Designing a nanobody against a dual specificity protein phosphatase

The site on this dual specificity protein phosphatase from Cyprinodontoidei poses a mixed chemical problem. Its helices and loops set aromatic and aliphatic side chains among charges of both signs, so a binder has to cover greasy surface without stranding polar groups. Every structure and outcome here is computed, and none has been checked by experiment.

The target sequence: MPRGLGSMASPEVQAGSYETPTASELHRLMWTKKGGNNRMDEVYPRIYIGDMYAAKDKRTLQAHHITHVLNAADGKYNVNTGPSFYRDTAITYYGVEAFDMPSFDLSPFFRPAANFIKNALSLPTGKVFVHCAMGLSRSSTLVLAYLMIHENMTLVDAIKAVSANRNVSPNEGFLEQLRRLDTKLHCH

The starting nanobody: QWQLVESGGGLVQAGGSLRLSCTASGFIFRKIHMAWYRQTAGNEREWVAFITKSGGTDYAKSVKGRFTISRDNAKNTVYLQMNSLKPEDTAVYYCATRTFDPSLGGLRNYWGQGTPVTVSS

This is the structural model for those sequences.
Amino acid sequence: MPRGLGSMASPEVQAGSYETPTASELHRLMWTKKGGNNRMDEVYPRIYIGDMYAAKDKRTLQAHHITHVLNAADGKYNVNTGPSFYRDTAITYYGVEAFDMPSFDLSPFFRPAANFIKNALSLPTGKVFVHCAMGLSRSSTLVLAYLMIHENMTLVDAIKAVSANRNVSPNEGFLEQLRRLDTKLHCH
Amino acid sequence: QWQLVESGGGLVQAGGSLRLSCTASGFIFRKIHMAWYRQTAGNEREWVAFITKSGGTDYAKSVKGRFTISRDNAKNTVYLQMNSLKPEDTAVYYCATRTFDPSLGGLRNYWGQGTPVTVSS
């Protein structure tokens, strides 16, 4: 394990030894990981991140046995799919109308999106595809939030898990929102 | 076409100082993070220092307190001020960035050609 991050023997020791890294340290951490750049990549068992081209390729989604799609760029001026686009499939759809701007507050959607992912994975055959336009910022932010909320990961461990499999880059506002979540969940 | 060009390397005695520069072109410099790496013969490149587009910094343990990374967005240049140099700092120093490449549909790493630094005892 990296120095003191995420792997603790007891809650008391973990609370006293872990601090949320600075934005600079987190940017470097993502930078040093060599992940994939495919249209979609599996970043955690049964969780995929990808772009709008993979989202619109129903044949490929069905070949991967994707059962759930989370569109982190939902809406008319974003990646405009919706439940009607997937009506001819067995895919369950959830949309979040988020914009890839540092000023956009994505944090109100962290828990609803994390719950959607958890519910998909509660099914033995559940596989969830989480996407935005490019699969770098909005979608990765929501997957990181899931890993922190429902897999009890620190932000460091969540970034390591995702970045090992896909080159991701949450914008600086989203990264700060994730840092606040990390501090709330793991630091005092 | 993009370009990363390092300069300022040379021979210096232990305890001395050098200032490396790296000029970036073909990038929107204010929107990219920058890093310095170094490499000795027969070894992998080793991360040295990192600076975000907003000016936040991070350093490898072996150089913390001795090296300072900075940037000048008006000159599209990142610097590495190296103080209290040791023979162990002898290496070829590279600047690097990582940013979105539309032709790949993803993030790409970019490297300069390197500038050699020799620290004699």

Numbering is sequential along each chain and follows no antibody scheme. Each step modifies the best design so far, the parent sequence, and a change is carried forward only if it scores above that parent.

The first step, R98P in CDR3, greatly reduces predicted binding. The binder's Arg98 lies against target Trp31 and hydrogen-bonds to Asn167 and the backbone of Met30, Trp31 and Lys33. Proline has neither that reach nor any donor, which probably explains why the variant cannot be placed reliably.

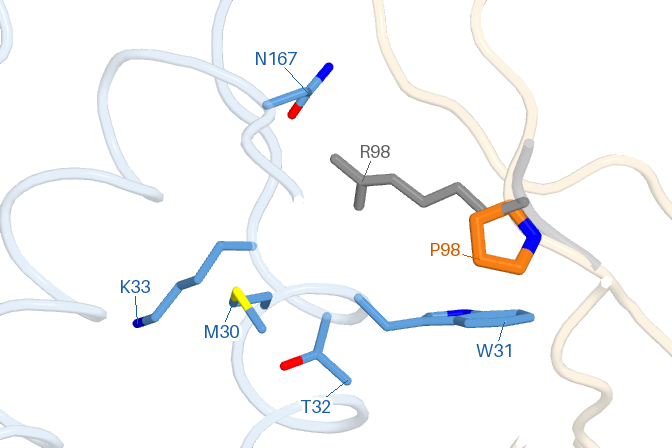
R98P laid onto the parent's pose near target Met30, Trp31, Lys33 and Asn167, with the old side chain gray, the new one orange and target residues blue. The close-ups each come from a single predicted structure, whose polar contacts are dashed; a bond that most other predictions lack is treated as absent in the text.

K53R, in CDR2, leaves predicted binding essentially unchanged. Lysine only grazes target Glu172, whereas arginine rests against it and forms a salt bridge. The cost of desolvating the charges may cancel that gain.

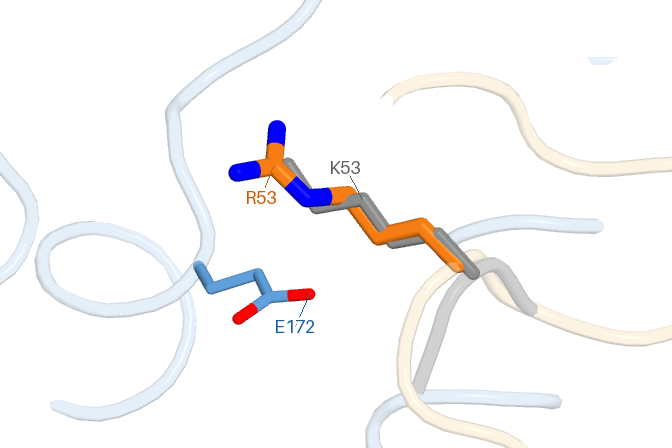
K53R beside target Glu172.

T57V, also in CDR2, is predicted to be tolerated, without benefit. The hydrogen bond to target Ser24 comes from the binder's backbone, so it survives the loss of the threonine hydroxyl.

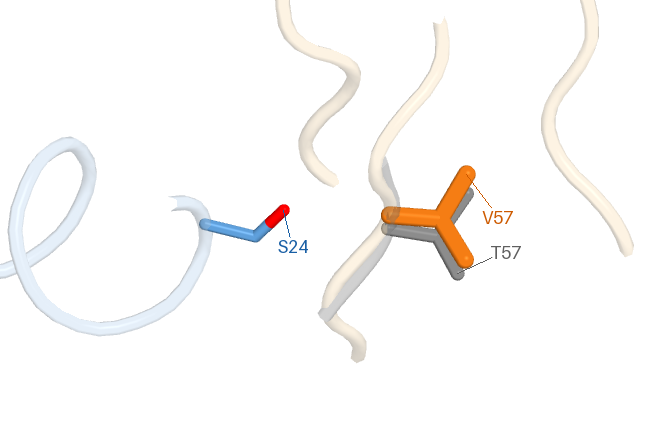
T57V beside target Ser24.

K31L in CDR1 scores about level with the parent sequence. Neither side chain holds a contact with the target, and a new one between binder Leu107 and target Val168 brings no evident reward.

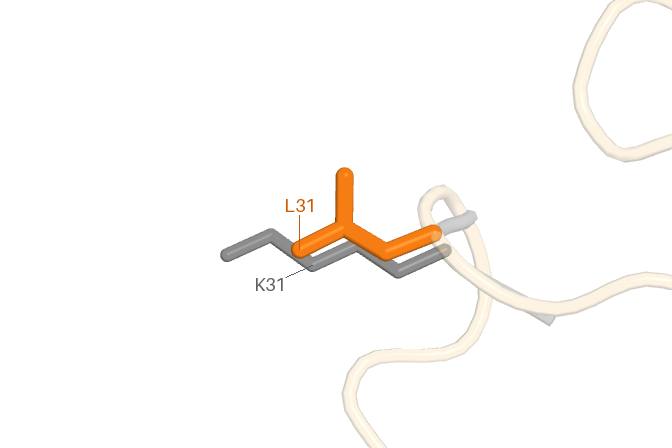
K31L, with no target residue close enough to draw.

R98N gives a far poorer predicted binder, with no dependable placement. Asparagine can donate hydrogen bonds, but it is uncharged and presumably too short to reach the target backbone as arginine does.

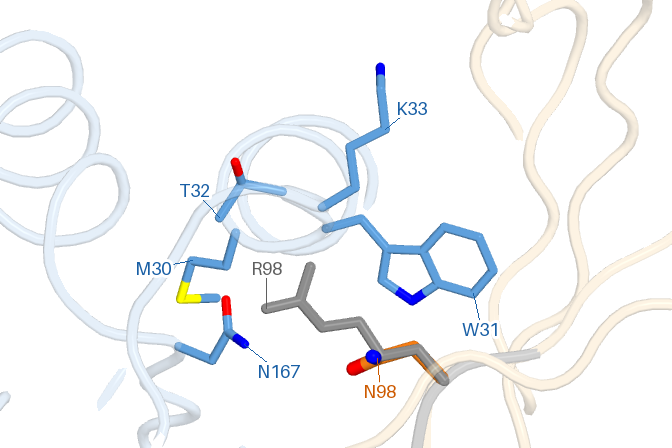
R98N near target Met30, Trp31, Lys33 and Asn167.

F50R in CDR2 is predicted to be severely damaging. The binder's Phe50 sits against target His27, Arg28 and Trp31, and the variant finds no convincing docked position. Trading the ring for a positive charge beside target Arg28 likely costs packing and adds repulsion.

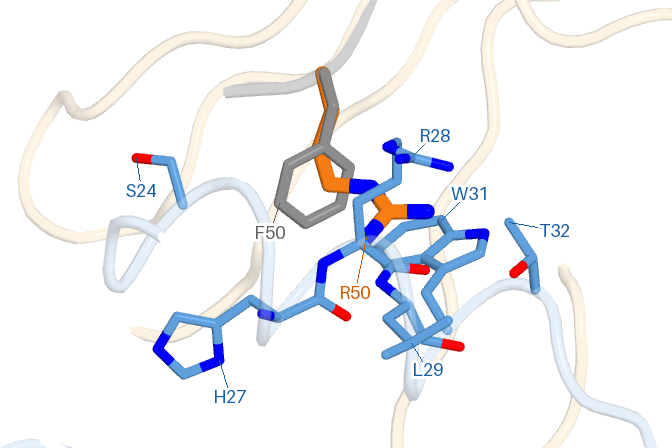
F50R laid onto the parent's pose near target His27, Arg28 and Trp31.

With K53R/G106H, predicted binding is improved, and the pair enters the parent sequence. Binder Arg53 leans on target Glu172. In CDR3, His106 lies against target Asn37, which glycine hardly reached, although binder Leu107 loses its backbone hydrogen bond to that residue. Since K53R alone was neutral, the histidine probably supplies the gain, by itself or together with the arginine.

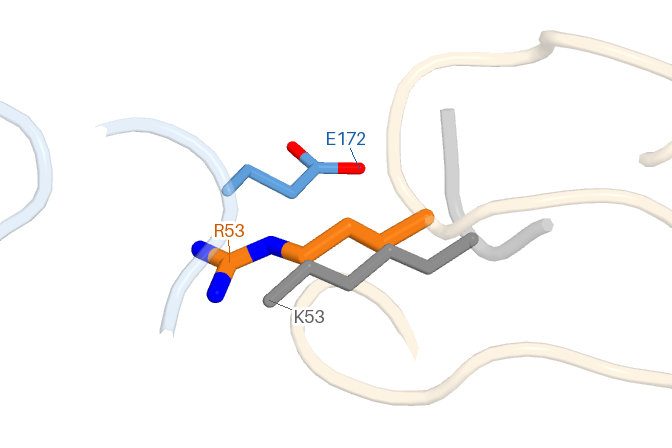
The K53R change beside target Glu172.

R98Y scores far below the new parent sequence and yields no trustworthy complex. Tyrosine could in principle stack on target Trp31, but its hydroxyl seems a poor substitute for a guanidinium group donating to the backbone there.

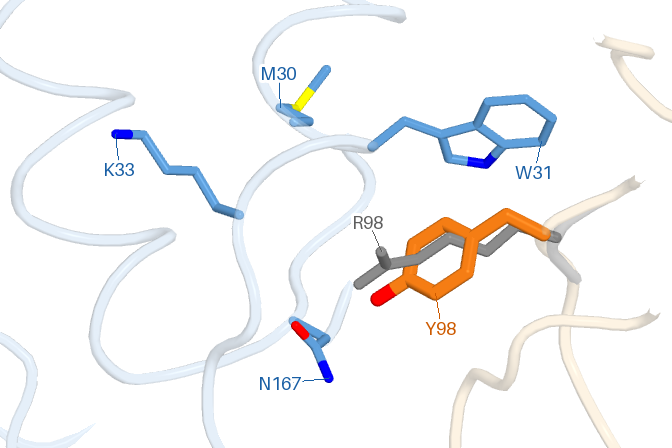
R98Y near target Met30, Trp31, Lys33 and Asn167.

R53D/S54R reduces predicted binding. Binder Asp53 brings a negative charge close to target Glu172, while Arg54 gives up serine's hydrogen bond to that glutamate and scarcely meets it. Either change could be responsible.

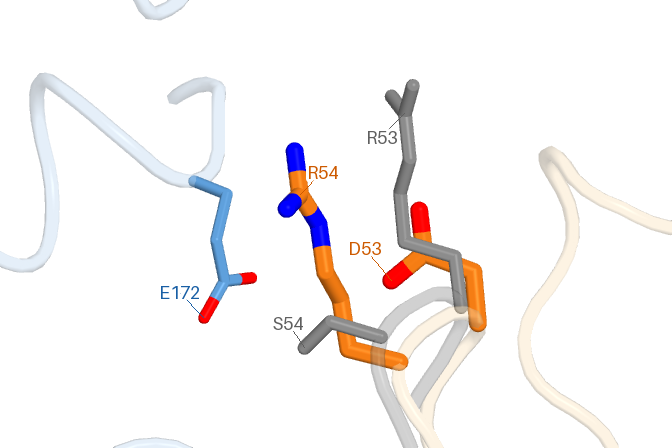
R53D/S54R beside target Glu172.

R53S makes a better predicted binder and is kept. Serine only brushes target Glu172, where arginine lay against it, and binder Thr52 loses contact with target His27. These contacts do not explain the gain, but a long cation is evidently dispensable here.

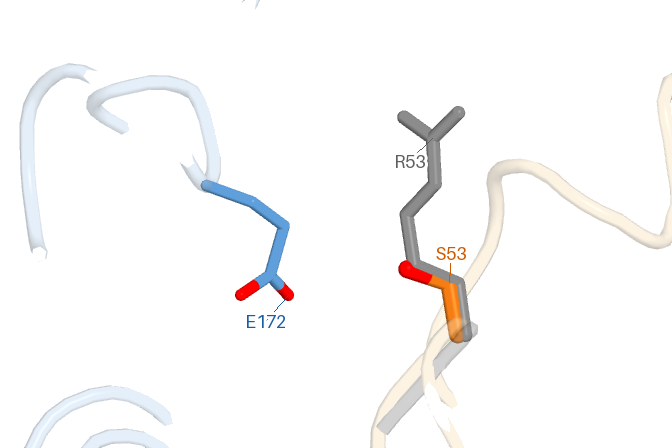
R53S beside target Glu172.

L104I in CDR3 sharply reduces predicted binding. Neither isomer engages the target steadily, so the contacts offer no explanation. A beta-branched residue may alter the loop's shape.

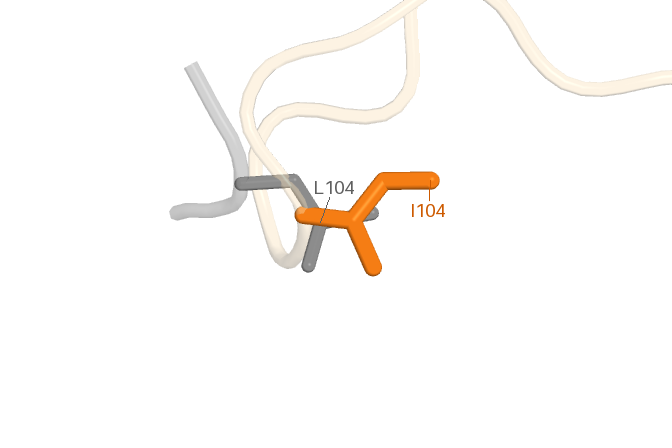
L104I, with no target residue close enough to draw.

H33F in CDR1 scores far below the parent sequence. In that parent, binder His33 hydrogen-bonds to target His27 and Glu172 while touching Trp31. Phenylalanine still meets the target's His27 and Trp31 but cannot make those bonds. The nanobody shifts, gaining some contacts while its Ala35 and Phe50 come away from Trp31, which suggests that a ring alone is not enough.

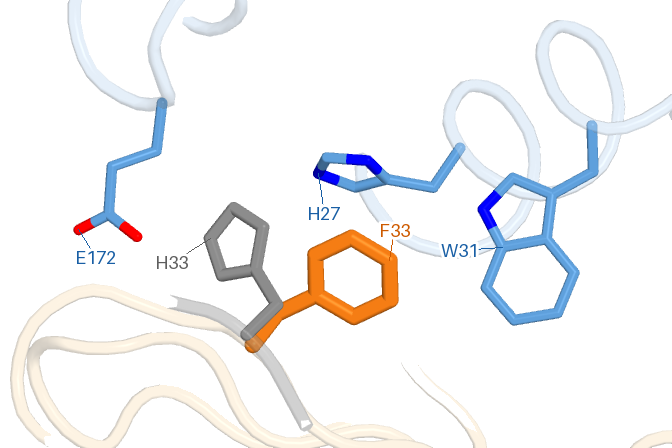
H33F among target His27, Trp31 and Glu172.

N109R in CDR3 is predicted to be advantageous and joins the parent sequence. Asparagine had no lasting contact, whereas arginine reaches target Trp31 and hydrogen-bonds to the backbone of Trp31 and Lys33. The binder's framework residues Tyr37 and Trp47 also gain packing against target Trp31 and Thr32, respectively. Together these apparently outweigh the loss of binder His33's packing with His27 and Glu172, and of Arg98's bond to target Asn167.

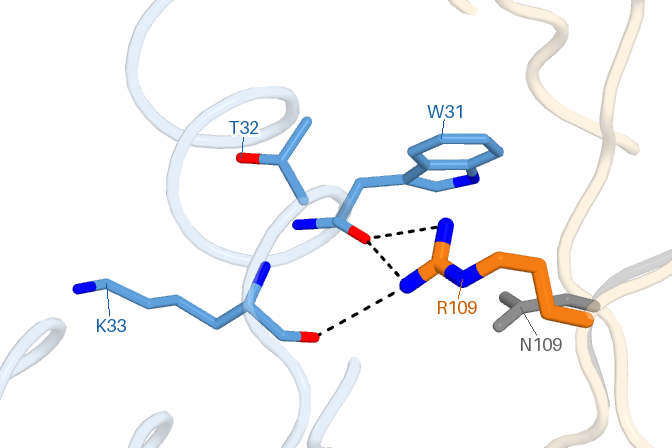
N109R near target Trp31, Thr32 and Lys33.

H33D/H106G is a much poorer predicted binder. Binder Asp33 still touches target Trp31, while Gly106 nearly loses target Asn37. Binder Leu107 picks up backbone hydrogen bonds to target Asn37 and Asn167, evidently too little to compensate. This step alone cannot apportion the loss.

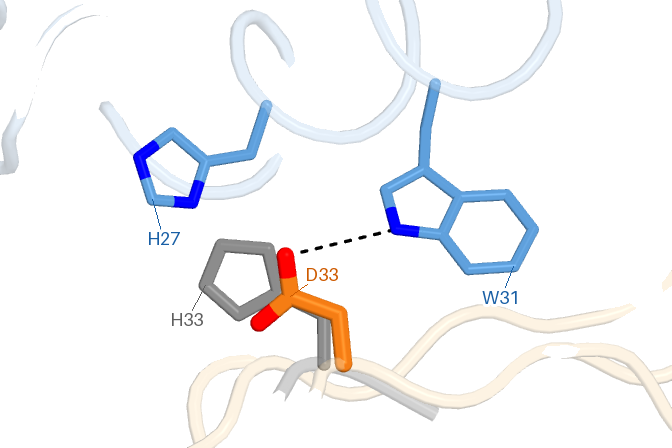
The H33D change near target His27 and Trp31.

H33D by itself also greatly reduces predicted binding, so it could account for the preceding result. Aspartate keeps histidine's contact with target Trp31, but binder Arg109 no longer lies against that residue, and binder Trp47 leaves target Thr32. A partly buried carboxylate without a partner may be the cost.

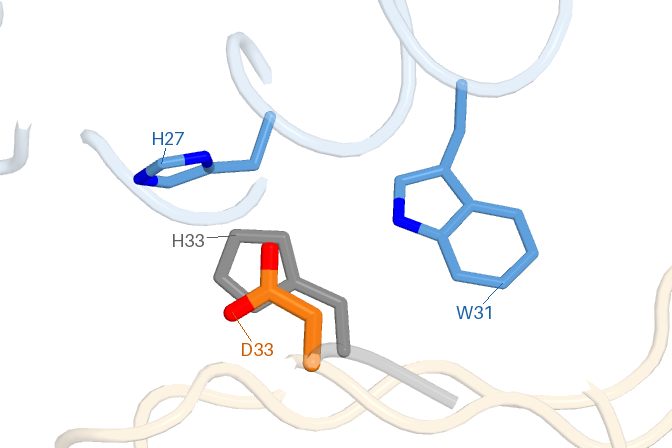
H33D near target His27 and Trp31.

L107T in CDR3 is predicted to be very damaging. Leucine spans target Leu136 and Asn167, which the shorter, more polar threonine only skims. Binder Phe100 also loses target Leu136, and Arg109 its packing with target Trp31, suggesting that the leucine supports the surrounding loop.

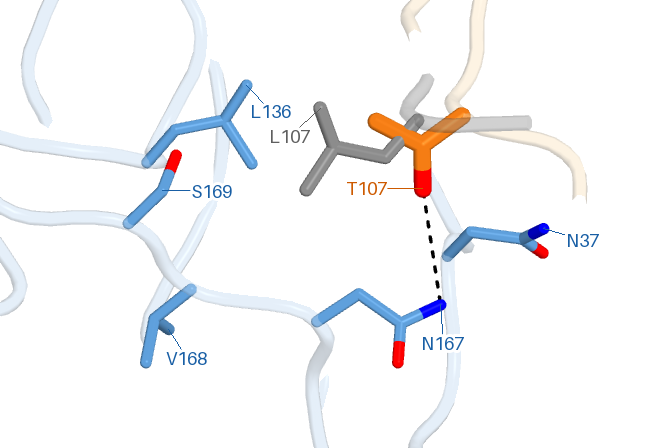
L107T near target Asn37, Leu136 and Asn167.

T97P, at the base of CDR3, scores far below the parent sequence. Threonine makes only glancing contact with target Trp31, yet the variant cannot be positioned with confidence. Proline removes an amide hydrogen and restricts the backbone, plausibly disturbing the strand that presents binder Arg98.

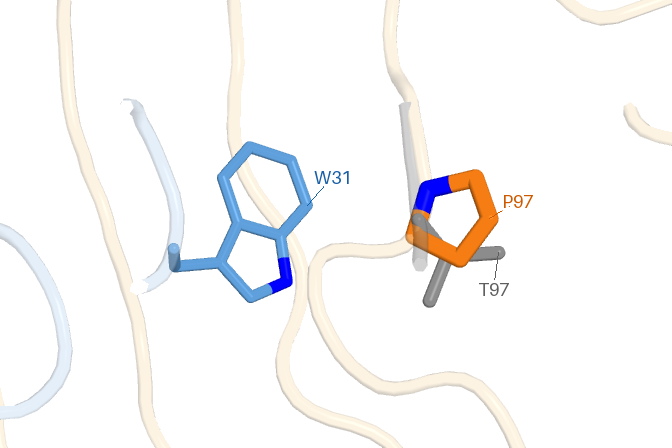
T97P laid onto the parent's pose near target Trp31.

H33D/T99V leaves predicted binding about unchanged and is not carried forward. Given the cost of H33D alone, T99V appears to compensate, although neither threonine nor valine at this CDR3 position steadily contacts the target. Binder Asp33 still touches target Trp31 and now hydrogen-bonds to His27, so valine may indirectly help the carboxylate find a partner.

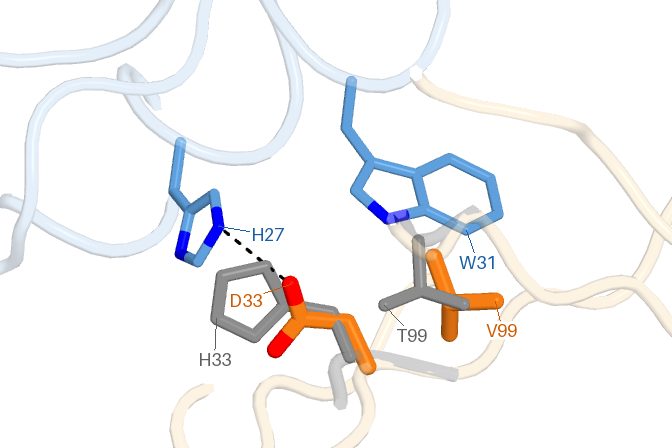
H33D/T99V with target His27 and Trp31.

The best design carries K53S/G106H/N109R relative to the start. It is a far better predicted binder, with a confidently modelled interface.

Its sequence: QWQLVESGGGLVQAGGSLRLSCTASGFIFRKIHMAWYRQTAGNEREWVAFITSSGGTDYAKSVKGRFTISRDNAKNTVYLQMNSLKPEDTAVYYCATRTFDPSLGHLRRYWGQGTPVTVSS

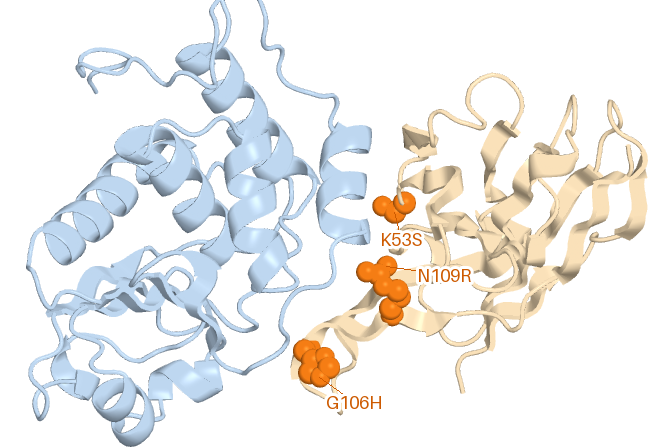
The final complex, with the target pale blue, the binder pale orange and side chains that differ from the start as orange spheres.

The predictions favor a binder that surrounds target Trp31 and satisfies the nearby backbone. The binder's His33, Ala35, Tyr37 and Phe50 enclose the tryptophan, joined by Arg98 and Arg109, whose long side chains also donate hydrogen bonds. In the final model Arg98 reaches the backbone of target Met30 and Val168, and Arg109 that of Trp31 and Lys33. Position 98 accepts none of the replacements tried, and position 50 prefers its aromatic ring to arginine. Histidine is the safest choice at 33, where aspartate is tolerated only alongside Val99.

Around that core, the models favor hydrophobic bulk at binder position 107 against target Leu136 and Asn167, histidine at 106 against Asn37, and a small serine at 53 near Glu172. Binder Phe100 covers target Met134 and Leu136, while binder Trp47 and Asp58 meet target Arg28 through packing and a salt bridge, though these positions were never varied. The predictions argue against proline at 97 or 98, a positive charge at 50 and the Asp53/Arg54 pair. They also counsel care with CDR3 residues that make no steady contact, since even isoleucine for Leu104 carries a large predicted cost.